The target is a DUF3299 domain-containing protein from Burkholderiales. Its binding site consists mostly of loops, with several strand residues and a small helical segment.

Target sequence: MRSLRAFGLAAGIALAAAGHAAHAQQAPHDPQTQMLPDARGAVPWSLLTRTSIQKVDGRLGPKFPDALRPLHGQTVKLQGYIIPLEPGLKHRRLLLSAWSPSCPFCLTAGPEAMVEVQMRRAVAHSLDAIVLQGRLQLLDNDPAGLFYRLVDAEPAAL

The starting design is a 66-residue minibinder with three helices: PSKEYYEKMIEEEYPDVPLEELEDFYDSASKIVEKYAGEAIMRENGDDHKNYFSALRDYIEKRRNQ

Here is the predicted structure of the unmutated complex.
């Protein structure tokens, strides 16, 4: 399967227009009640959310599924909603979430449904899901309890 | 950074941003940050967020009255 750049995930840019034109009529996804569905070309949230908690030597940490481990250190694409981590209209550092922040389930989402992102260049805020490309890190012992980081990230298309 | 720091930054950087865009951003982003304020990763920047959104709210009100 070649790149599917025609998917309107970049429609989240700049808030200039409602992104509904980019995902016209295929919007069976309801961001207020549903996690983002898996998108072709992105690491699936159905895989990322399978990471569970394990205890080793009295310390709690993630247990990553075997299918996820080869992606450590690899350049991948992720799709998700912005959760701001720093003040401002643009985000150099953000959380990318499987859940829209307007969703009631976001309060119960754990680190398996989030990725800390370190952008190469700051990205403009968007209420729509965005697509980012960067190098994925699986985190064994993050001080903030995160499981995932995407570094050297930049906007992309699927 | 203090609220005064963000007041100065906003006065310098946001005059060309349409008021409606500032309002939409404030309404969504402040609720998001408030929702996640208890998370460990957010707590490291939490006071900065409070100062920033307080300054932004004041700036929006100022622009509405112009």
């Amino acid at each position: 399967m070649r790149s599917l750049r025609a998917f309107g995930l970049a429609a989240g840019i700049a808030l200039a227009a409602a992104g509904h034109a980019a995902h016209a009529q295929q919007a069976p996804h309801d961001p207020q009640t549903q996690m983002l569905p898996d998108a072709r070309g992105a690491v699936p949230w159905s895989l990322l959310t399978r990471t569970s908690i394990q205890k080793v030597d009295g310390r709690l940490g993630p247990k990553f599924p075997d299918a996820l481990r080869p992606l450590h250190g690899q350049t991948v694409k992720l799709q998700g909603y912005i959760i701001p981590l720093e003040p401002g209209l643009k985000h150099r550092r953000l959380l990318l979430s499987a859940w829209s922040p307007s969703c009631p389930f976001c309060l119960t989402a754990g680190p398996e449904a989030m990725v800390e992102v370190q952008m190469r260049r700051a990205v403009a805020h968007s209420l729509d899901a965005i697509v980012l490309q960067g190098r994925l890190q699986l985190l064994d012992n993050d001080p903030a309890g995160l499981f995932y980081r995407l570094v050297d990230a930049e906007p992309a298309a699927l | 950074p203090s609220k005064e720091y963000y007041e100065k930054m906003i006065e310098e950087e946001y005059p060309d941003v349409p008021l409606e865009e500032l309002e939409d951003f404030y309404d969504s982003a402040s609720k998001i940050v408030e929702k996640y304020a208890g998370e460990a990763i957010m707590r490291e920047n939490g006071d900065d967020h409070k100062n920033y959104f307080s300054a932004l709210r004041d700036y929006i009100e100022k622009r509405r009255n112009q």

Binder helices 1 and 2 gather around target L89, helix 2 also lies against target I83, P84 and P101, and helix 3 follows the target loop from L85 to G88. All structures and binding outcomes here are computational estimates, not measurements. Each design is built from, and compared with, the best one so far, called the template. Replacements are always in the binder.

## Design 1: V17->F and V33->Y

With V17->F and V33->Y, predicted affinity decreases sharply. In the template, binder V17 rests against target L89, while binder V33 only grazes target P84. The variant has no reliable modelled pose, so its contacts cannot be read. An aromatic ring may be too large for one or both of these valine positions.

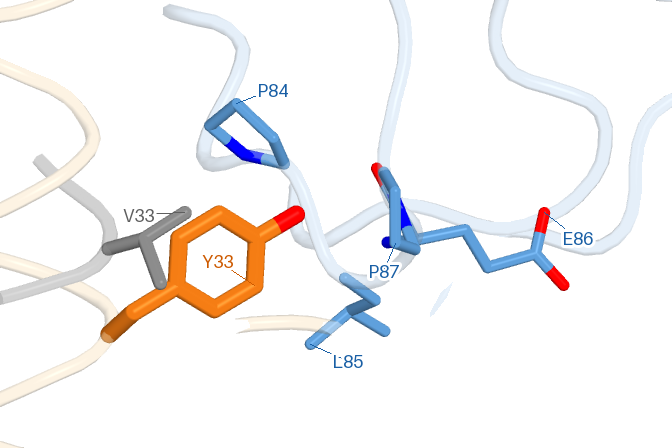
V33->Y near target P84, L85, E86 and P87, with the old side chain gray, the new one orange and target residues blue. Dashes in these pictures mark polar contacts in a single prediction; some don't hold up in repeat predictions, and the text doesn't count them.

## Design 2: Y14->E, A29->L, V33->F and I41->Y

The combination of Y14->E, A29->L, V33->F and I41->Y is strongly disfavored by the calculation, which cannot place the binder with confidence. Originally, binder Y14 contacts target L89, binder A29 and V33 lightly touch target P84, and binder I41 nestles among target L85, R93, L95, E116 and L146. A charge beside a leucine and extra bulk at three positions are all plausible causes.

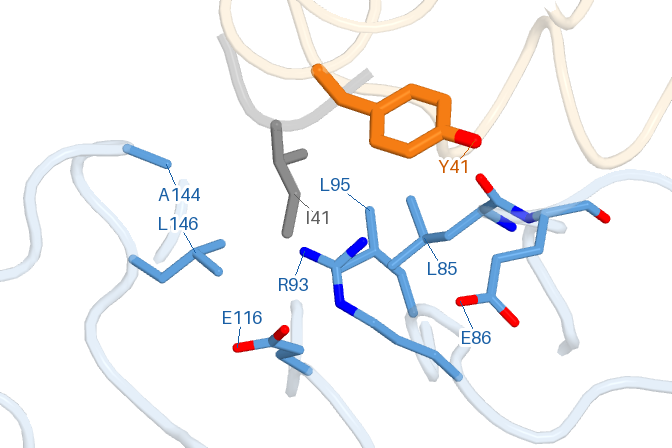
I41->Y laid onto the template's pose, with target L85, R93, L95 and L146 among the residues shown.

## Design 3: Y6->W, V33->L, M42->D and D48->S

Making Y6->W, V33->L, M42->D and D48->S greatly decreases predicted affinity, and no dependable pose emerges. In the template, binder Y6 and, marginally, D48 meet target P87, and binder M42 covers target L85. A short, charged aspartate is probably a poor cover for that leucine. This is also the third losing design to enlarge binder V33, which suggests limited room near target P84 without proving it.

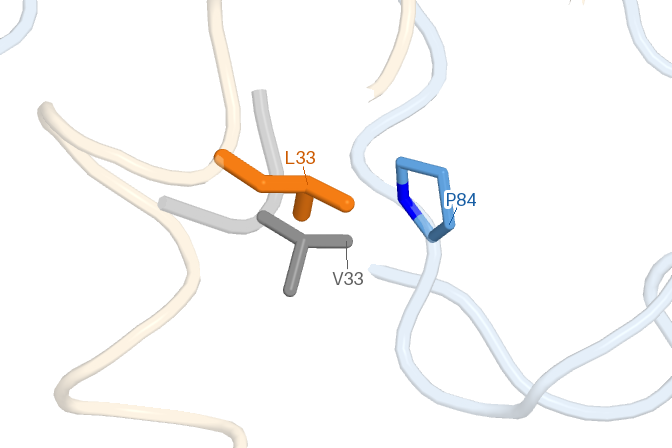
V33->L laid onto the template's pose beside target P84.

## Design 4: D27->E, S30->I, N45->V and Y52->F

Together, D27->E, S30->I, N45->V and Y52->F are heavily disfavored, leaving the pose uncertain. Binder D27 and S30 have no steady target contact in the template. Binder N45, however, hydrogen-bonds to the backbone of target L85, and binder Y52 lies on target P87 and G88. A valine side chain cannot form that bond, making N45->V a reasonable suspect, though it is not tested alone.

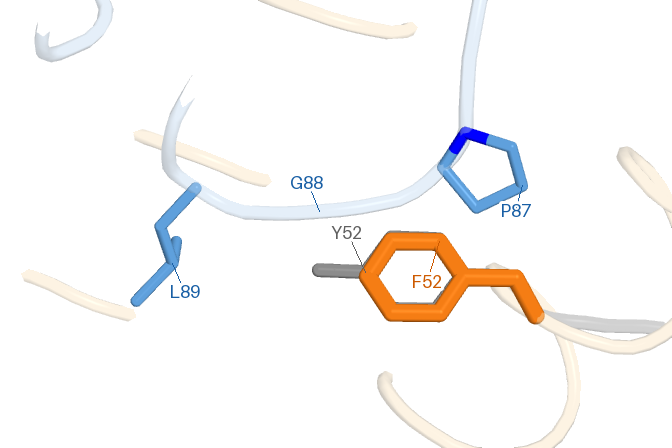
Y52->F laid onto the template's pose near target P87, G88 and L89.

## Design 5: K35->W and Y36->I

The pair K35->W and Y36->I brings a large decrease in predicted affinity, so the starting design remains the template. Binder K35 hydrogen-bonds to the backbone of target P101 and C103 and leans on target L107. Tryptophan keeps only the leucine contact. Binder Y36 covers target I83 and M114, whereas isoleucine merely brushes target P84. Lysine's flexible amino group suits backbone carbonyls, and tyrosine reaches farther than isoleucine, so either loss could matter.

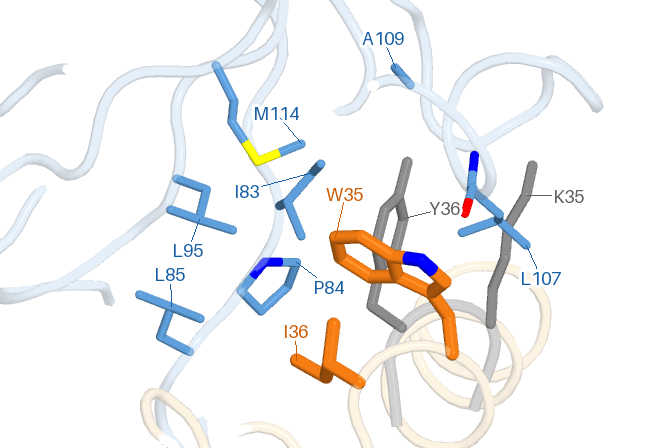
K35->W and Y36->I among target residues including I83, P84, L107 and M114.

## Design 6: S28->H

The single replacement S28->H increases predicted affinity. Serine scarcely reaches target H125 and L127, but histidine hydrogen-bonds to the first and packs against the second. Its ring offers both polar nitrogens and a flat face, which probably suits this mixed patch. Elsewhere, binder V33 settles onto target P84 and binder Y36 onto target T108. This design becomes the template.

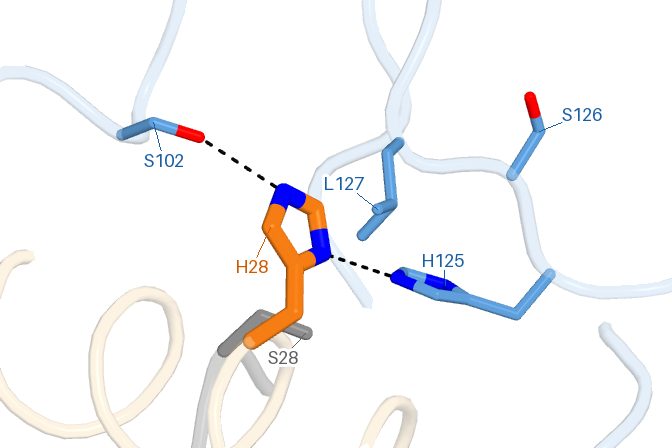
S28->H with target S102, H125, S126 and L127.

## Design 7: D47->E

D47->E is disfavored by the calculation and is not kept. Neither aspartate nor glutamate makes a steady target contact here, and the charge is unchanged. The contacts do not explain this result.

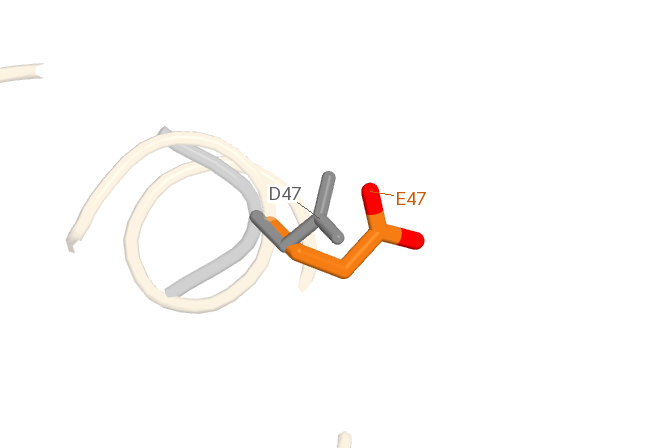
D47->E, with no target residue close enough to be drawn.

## Design 8: A40->P and H49->L

A40->P with H49->L is favored by the calculation, and both enter the template. Proline packs against target A144, which alanine hardly touches. It sits at the start of binder helix 3, where a helix best tolerates proline. Leucine gives up histidine's hydrogen bond to the backbone of target L85 but still lies along target L85, E86 and P87. Better nonpolar fit may outweigh the lost bond, although neither replacement can be credited alone.

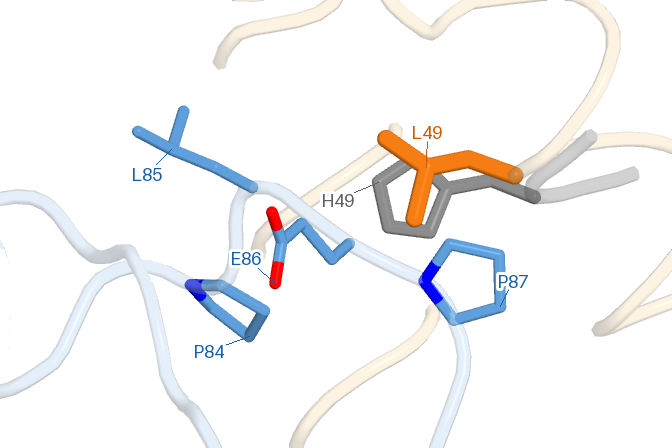
H49->L beside target P84, L85, E86 and P87.

## Design 9: L22->Q and P40->Q

After L22->Q and P40->Q, predicted affinity decreases steeply, and the binder has no trustworthy placement. In the template, binder L22 meets target L89 and binder P40 meets target A144. Both partners are nonpolar, so the likely difficulty is that their side chains offer a glutamine amide no hydrogen bonds.

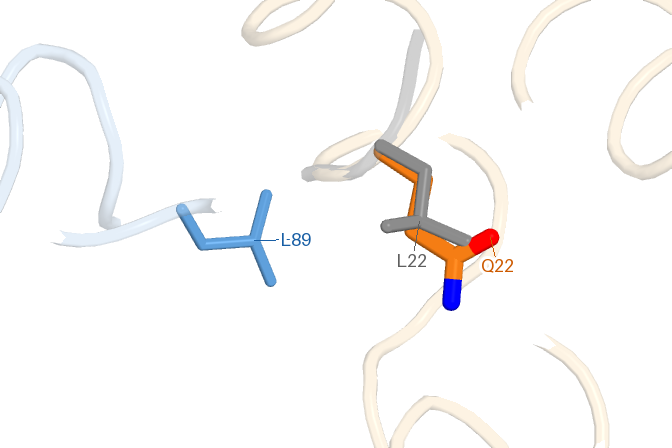
L22->Q laid onto the template's pose next to target L89.

## Design 10: I41->L

On its own, I41->L is strongly disfavored. Isoleucine contacts target L85, L95, A144 and L146. Leucine retains target L95 and L146 and adds a backbone hydrogen bond to target R93, but the pose shifts. Binder D24, H28 and A29 find new contacts, while binder L22 leaves target L89, binder I32 leaves target P84, and binder H28 loses its bond to target H125. The two side chains are isomers, so this pocket appears to select for branching as well as hydrophobicity.

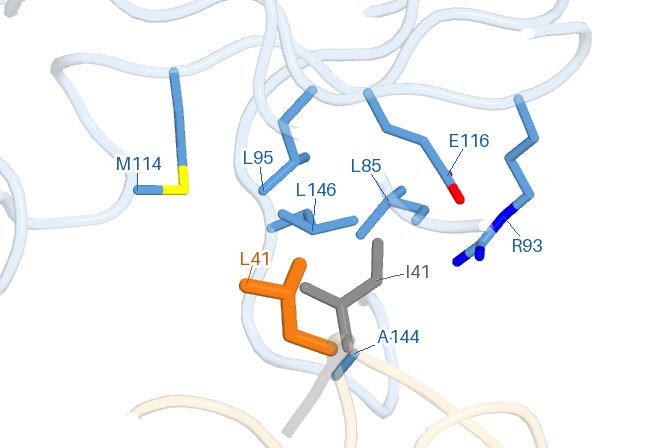
I41->L among target residues including L85, R93, L95, A144 and L146.

## Design 11: V17->I, E21->D, E39->Q and D48->S

V17->I, E21->D, E39->Q and D48->S leave predicted affinity about the same, and none is carried forward. Binder Q39 preserves glutamate's hydrogen bond to target T108, and both it and binder Y36 gain bonds to the backbone of target A109. Meanwhile, binder positions 17 and 48 loosen from target L89 and P87 respectively, and binder M42 loses target L85. Binder position 21 has no steady contact either way. The gains and losses may cancel.

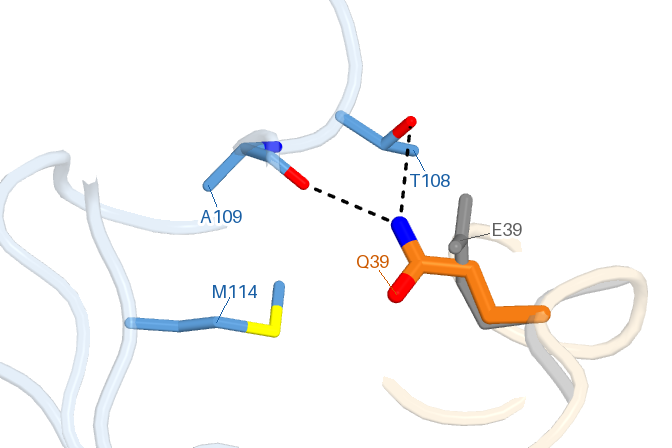
E39->Q with target T108, A109 and M114.

## Design 12: E39->M

The calculation is essentially indifferent to E39->M, so the template stands. This binder loop residue trades a hydrogen bond to target T108 for packing against target L95 and M114, and binder I41 picks up target R93. The position seems able to serve either a polar or a nonpolar patch, with similar predicted value.

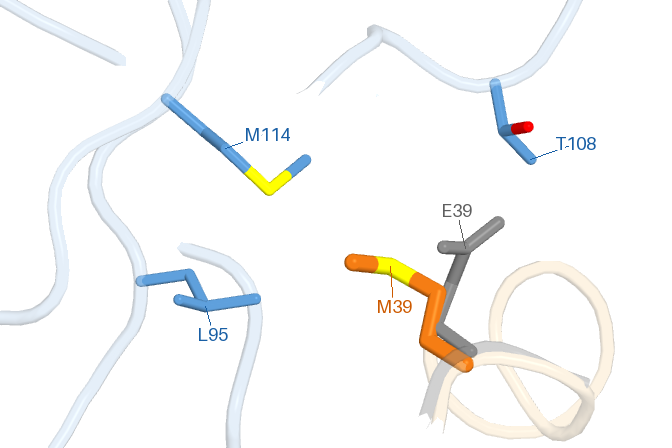
E39->M with target L95, T108 and M114.

## Design 13: H28->S, P40->K, L49->H and Y52->F

Combining H28->S, P40->K, L49->H and Y52->F decreases predicted affinity by a wide margin. Binder S28 lacks the bond to target H125, and binder H49 exchanges packing on target L85 for a bond to its backbone. Binder K40 keeps target A144 and bonds to the backbone of target P143, while binder F52 preserves tyrosine's contacts. Undoing the earlier favored replacements may contribute, but the contacts do not clearly explain so large a loss. New hydrogen bonds do not guarantee a better prediction.

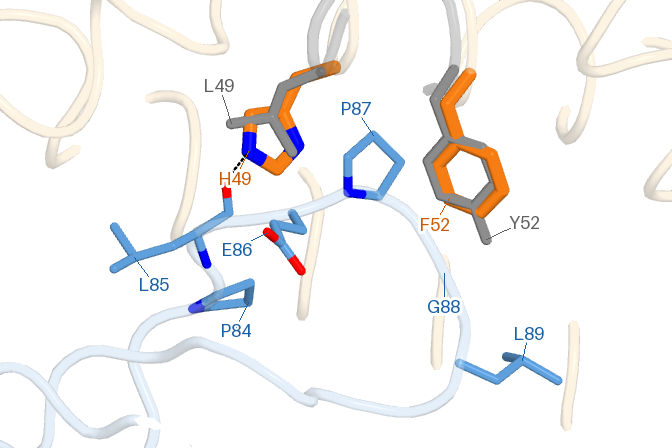
L49->H and Y52->F along target P84 through L89.

## Design 14: F25->V, A29->V, I32->F and P40->M

The set F25->V, A29->V, I32->F and P40->M is strongly disfavored by the calculation. Binder V25 keeps target H125 but loses target L89, and binder V29 has no steady contact. Binder F32 holds target I83 while trading target P84 and P101 for L95, and binder M40 touches target P143 and A144. The pose shifts, separating binder H28 from target H125 and L127. Redistributing bulk along helix 2 plausibly changes how it seats.

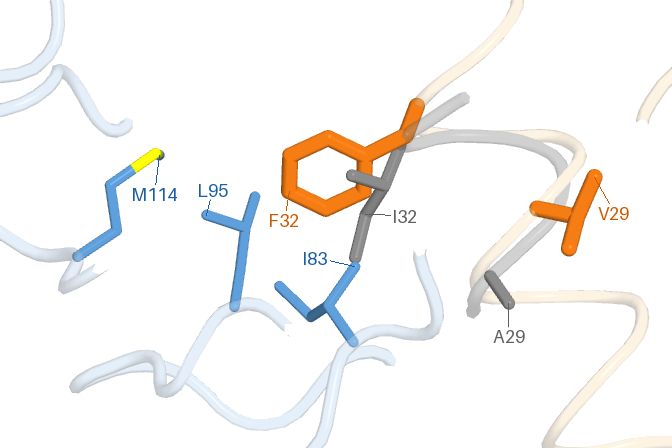
I32->F and A29->V near target I83, L95 and M114, with the old binder laid onto the new pose.

## Design 15: P1->R, H28->S, E39->M and R43->Q

With P1->R, H28->S, E39->M and R43->Q, predicted affinity increases, and all four join the template. Here binder S28 maintains both the bond to target H125 and the packing on target L127, so histidine is not required for them. Binder M39 again leaves target T108 for L95 and M114. Binder K35 and Y36 also leave target T108, for target L107 and M114 respectively, and the lysine loses a bond to the backbone of target C106.

Binder positions 1 and 43 have no steady target contact before or after. Since E39->M alone is neutral and histidine earlier outperforms serine, the gain may depend on the combination.

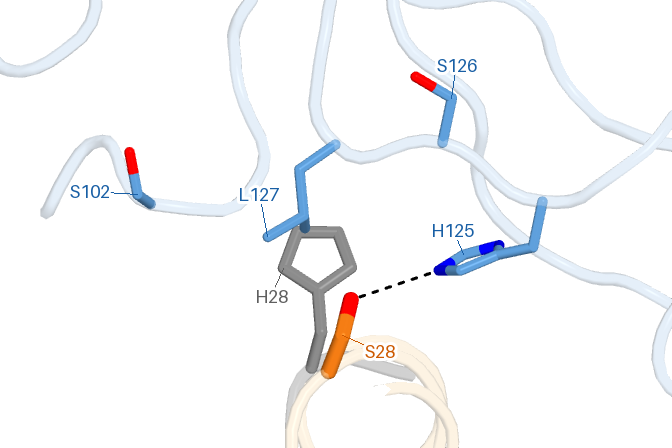
H28->S with target S102, H125, S126 and L127.

## Design 16: F25->M

F25->M decreases predicted affinity and is not adopted. Methionine still contacts target L89 and H125, but binder K35 loses target L107 and binder M39 loses target L95. A rigid ring may brace the interface better than a flexible chain touching the same partners.

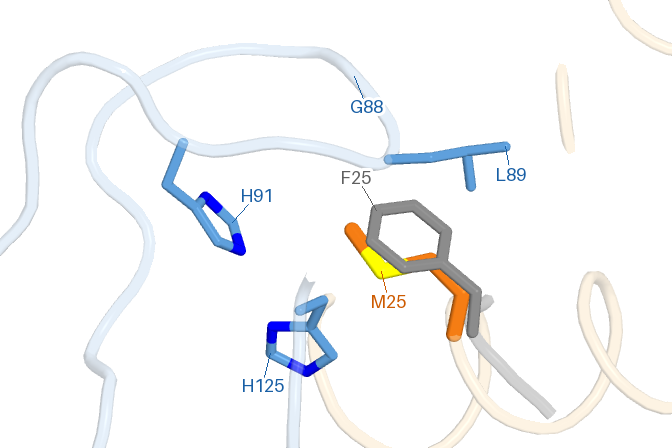
F25->M with target G88, L89, H91 and H125.

## The final design

Design 15 is the best overall, with predicted affinity far above that of the start and a confidently modelled interface. It carries P1->R, E39->M, A40->P, R43->Q and H49->L.

Final sequence: RSKEYYEKMIEEEYPDVPLEELEDFYDSASKIVEKYAGMPIMQENGDDLKNYFSALRDYIEKRRNQ

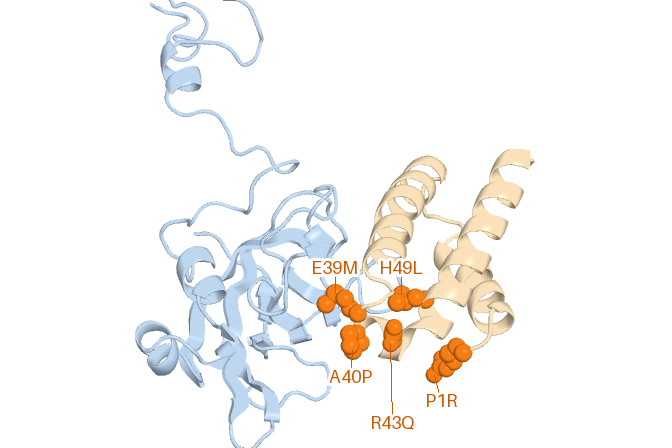
The final complex, with the target pale blue, the binder pale orange and side chains that differ from the start as orange spheres.

## What this target wants

The predictions favor a largely nonpolar, closely fitted binder face. Single replacements support isoleucine over leucine at binder position 41, against target L85, L95, A144 and L146, and phenylalanine over methionine at position 25, against target L89 and H125. Grouped replacements give less direct support for binder Y14 and L22 around target L89, binder I32 and Y36 over target I83, binder P40 on target A144, and binder L49 along target L85 to P87.

Polar contacts complete the modelled interface. Binder K35 and N45 bond to the target backbone, and binder E44 forms a salt bridge with target R93. Binder position 28 does best when it bonds to target H125, through histidine or serine depending on context, while position 39 accepts glutamate or methionine.

The calculation disfavors designs that enlarge binder V33, put polar or charged side chains in place of binder Y14, L22 or M42, or remove the backbone bonds of binder K35 or N45, although each of these comes with other replacements. It also disfavors both designs in which reshaped side chains shift the pose, despite the new contacts they make.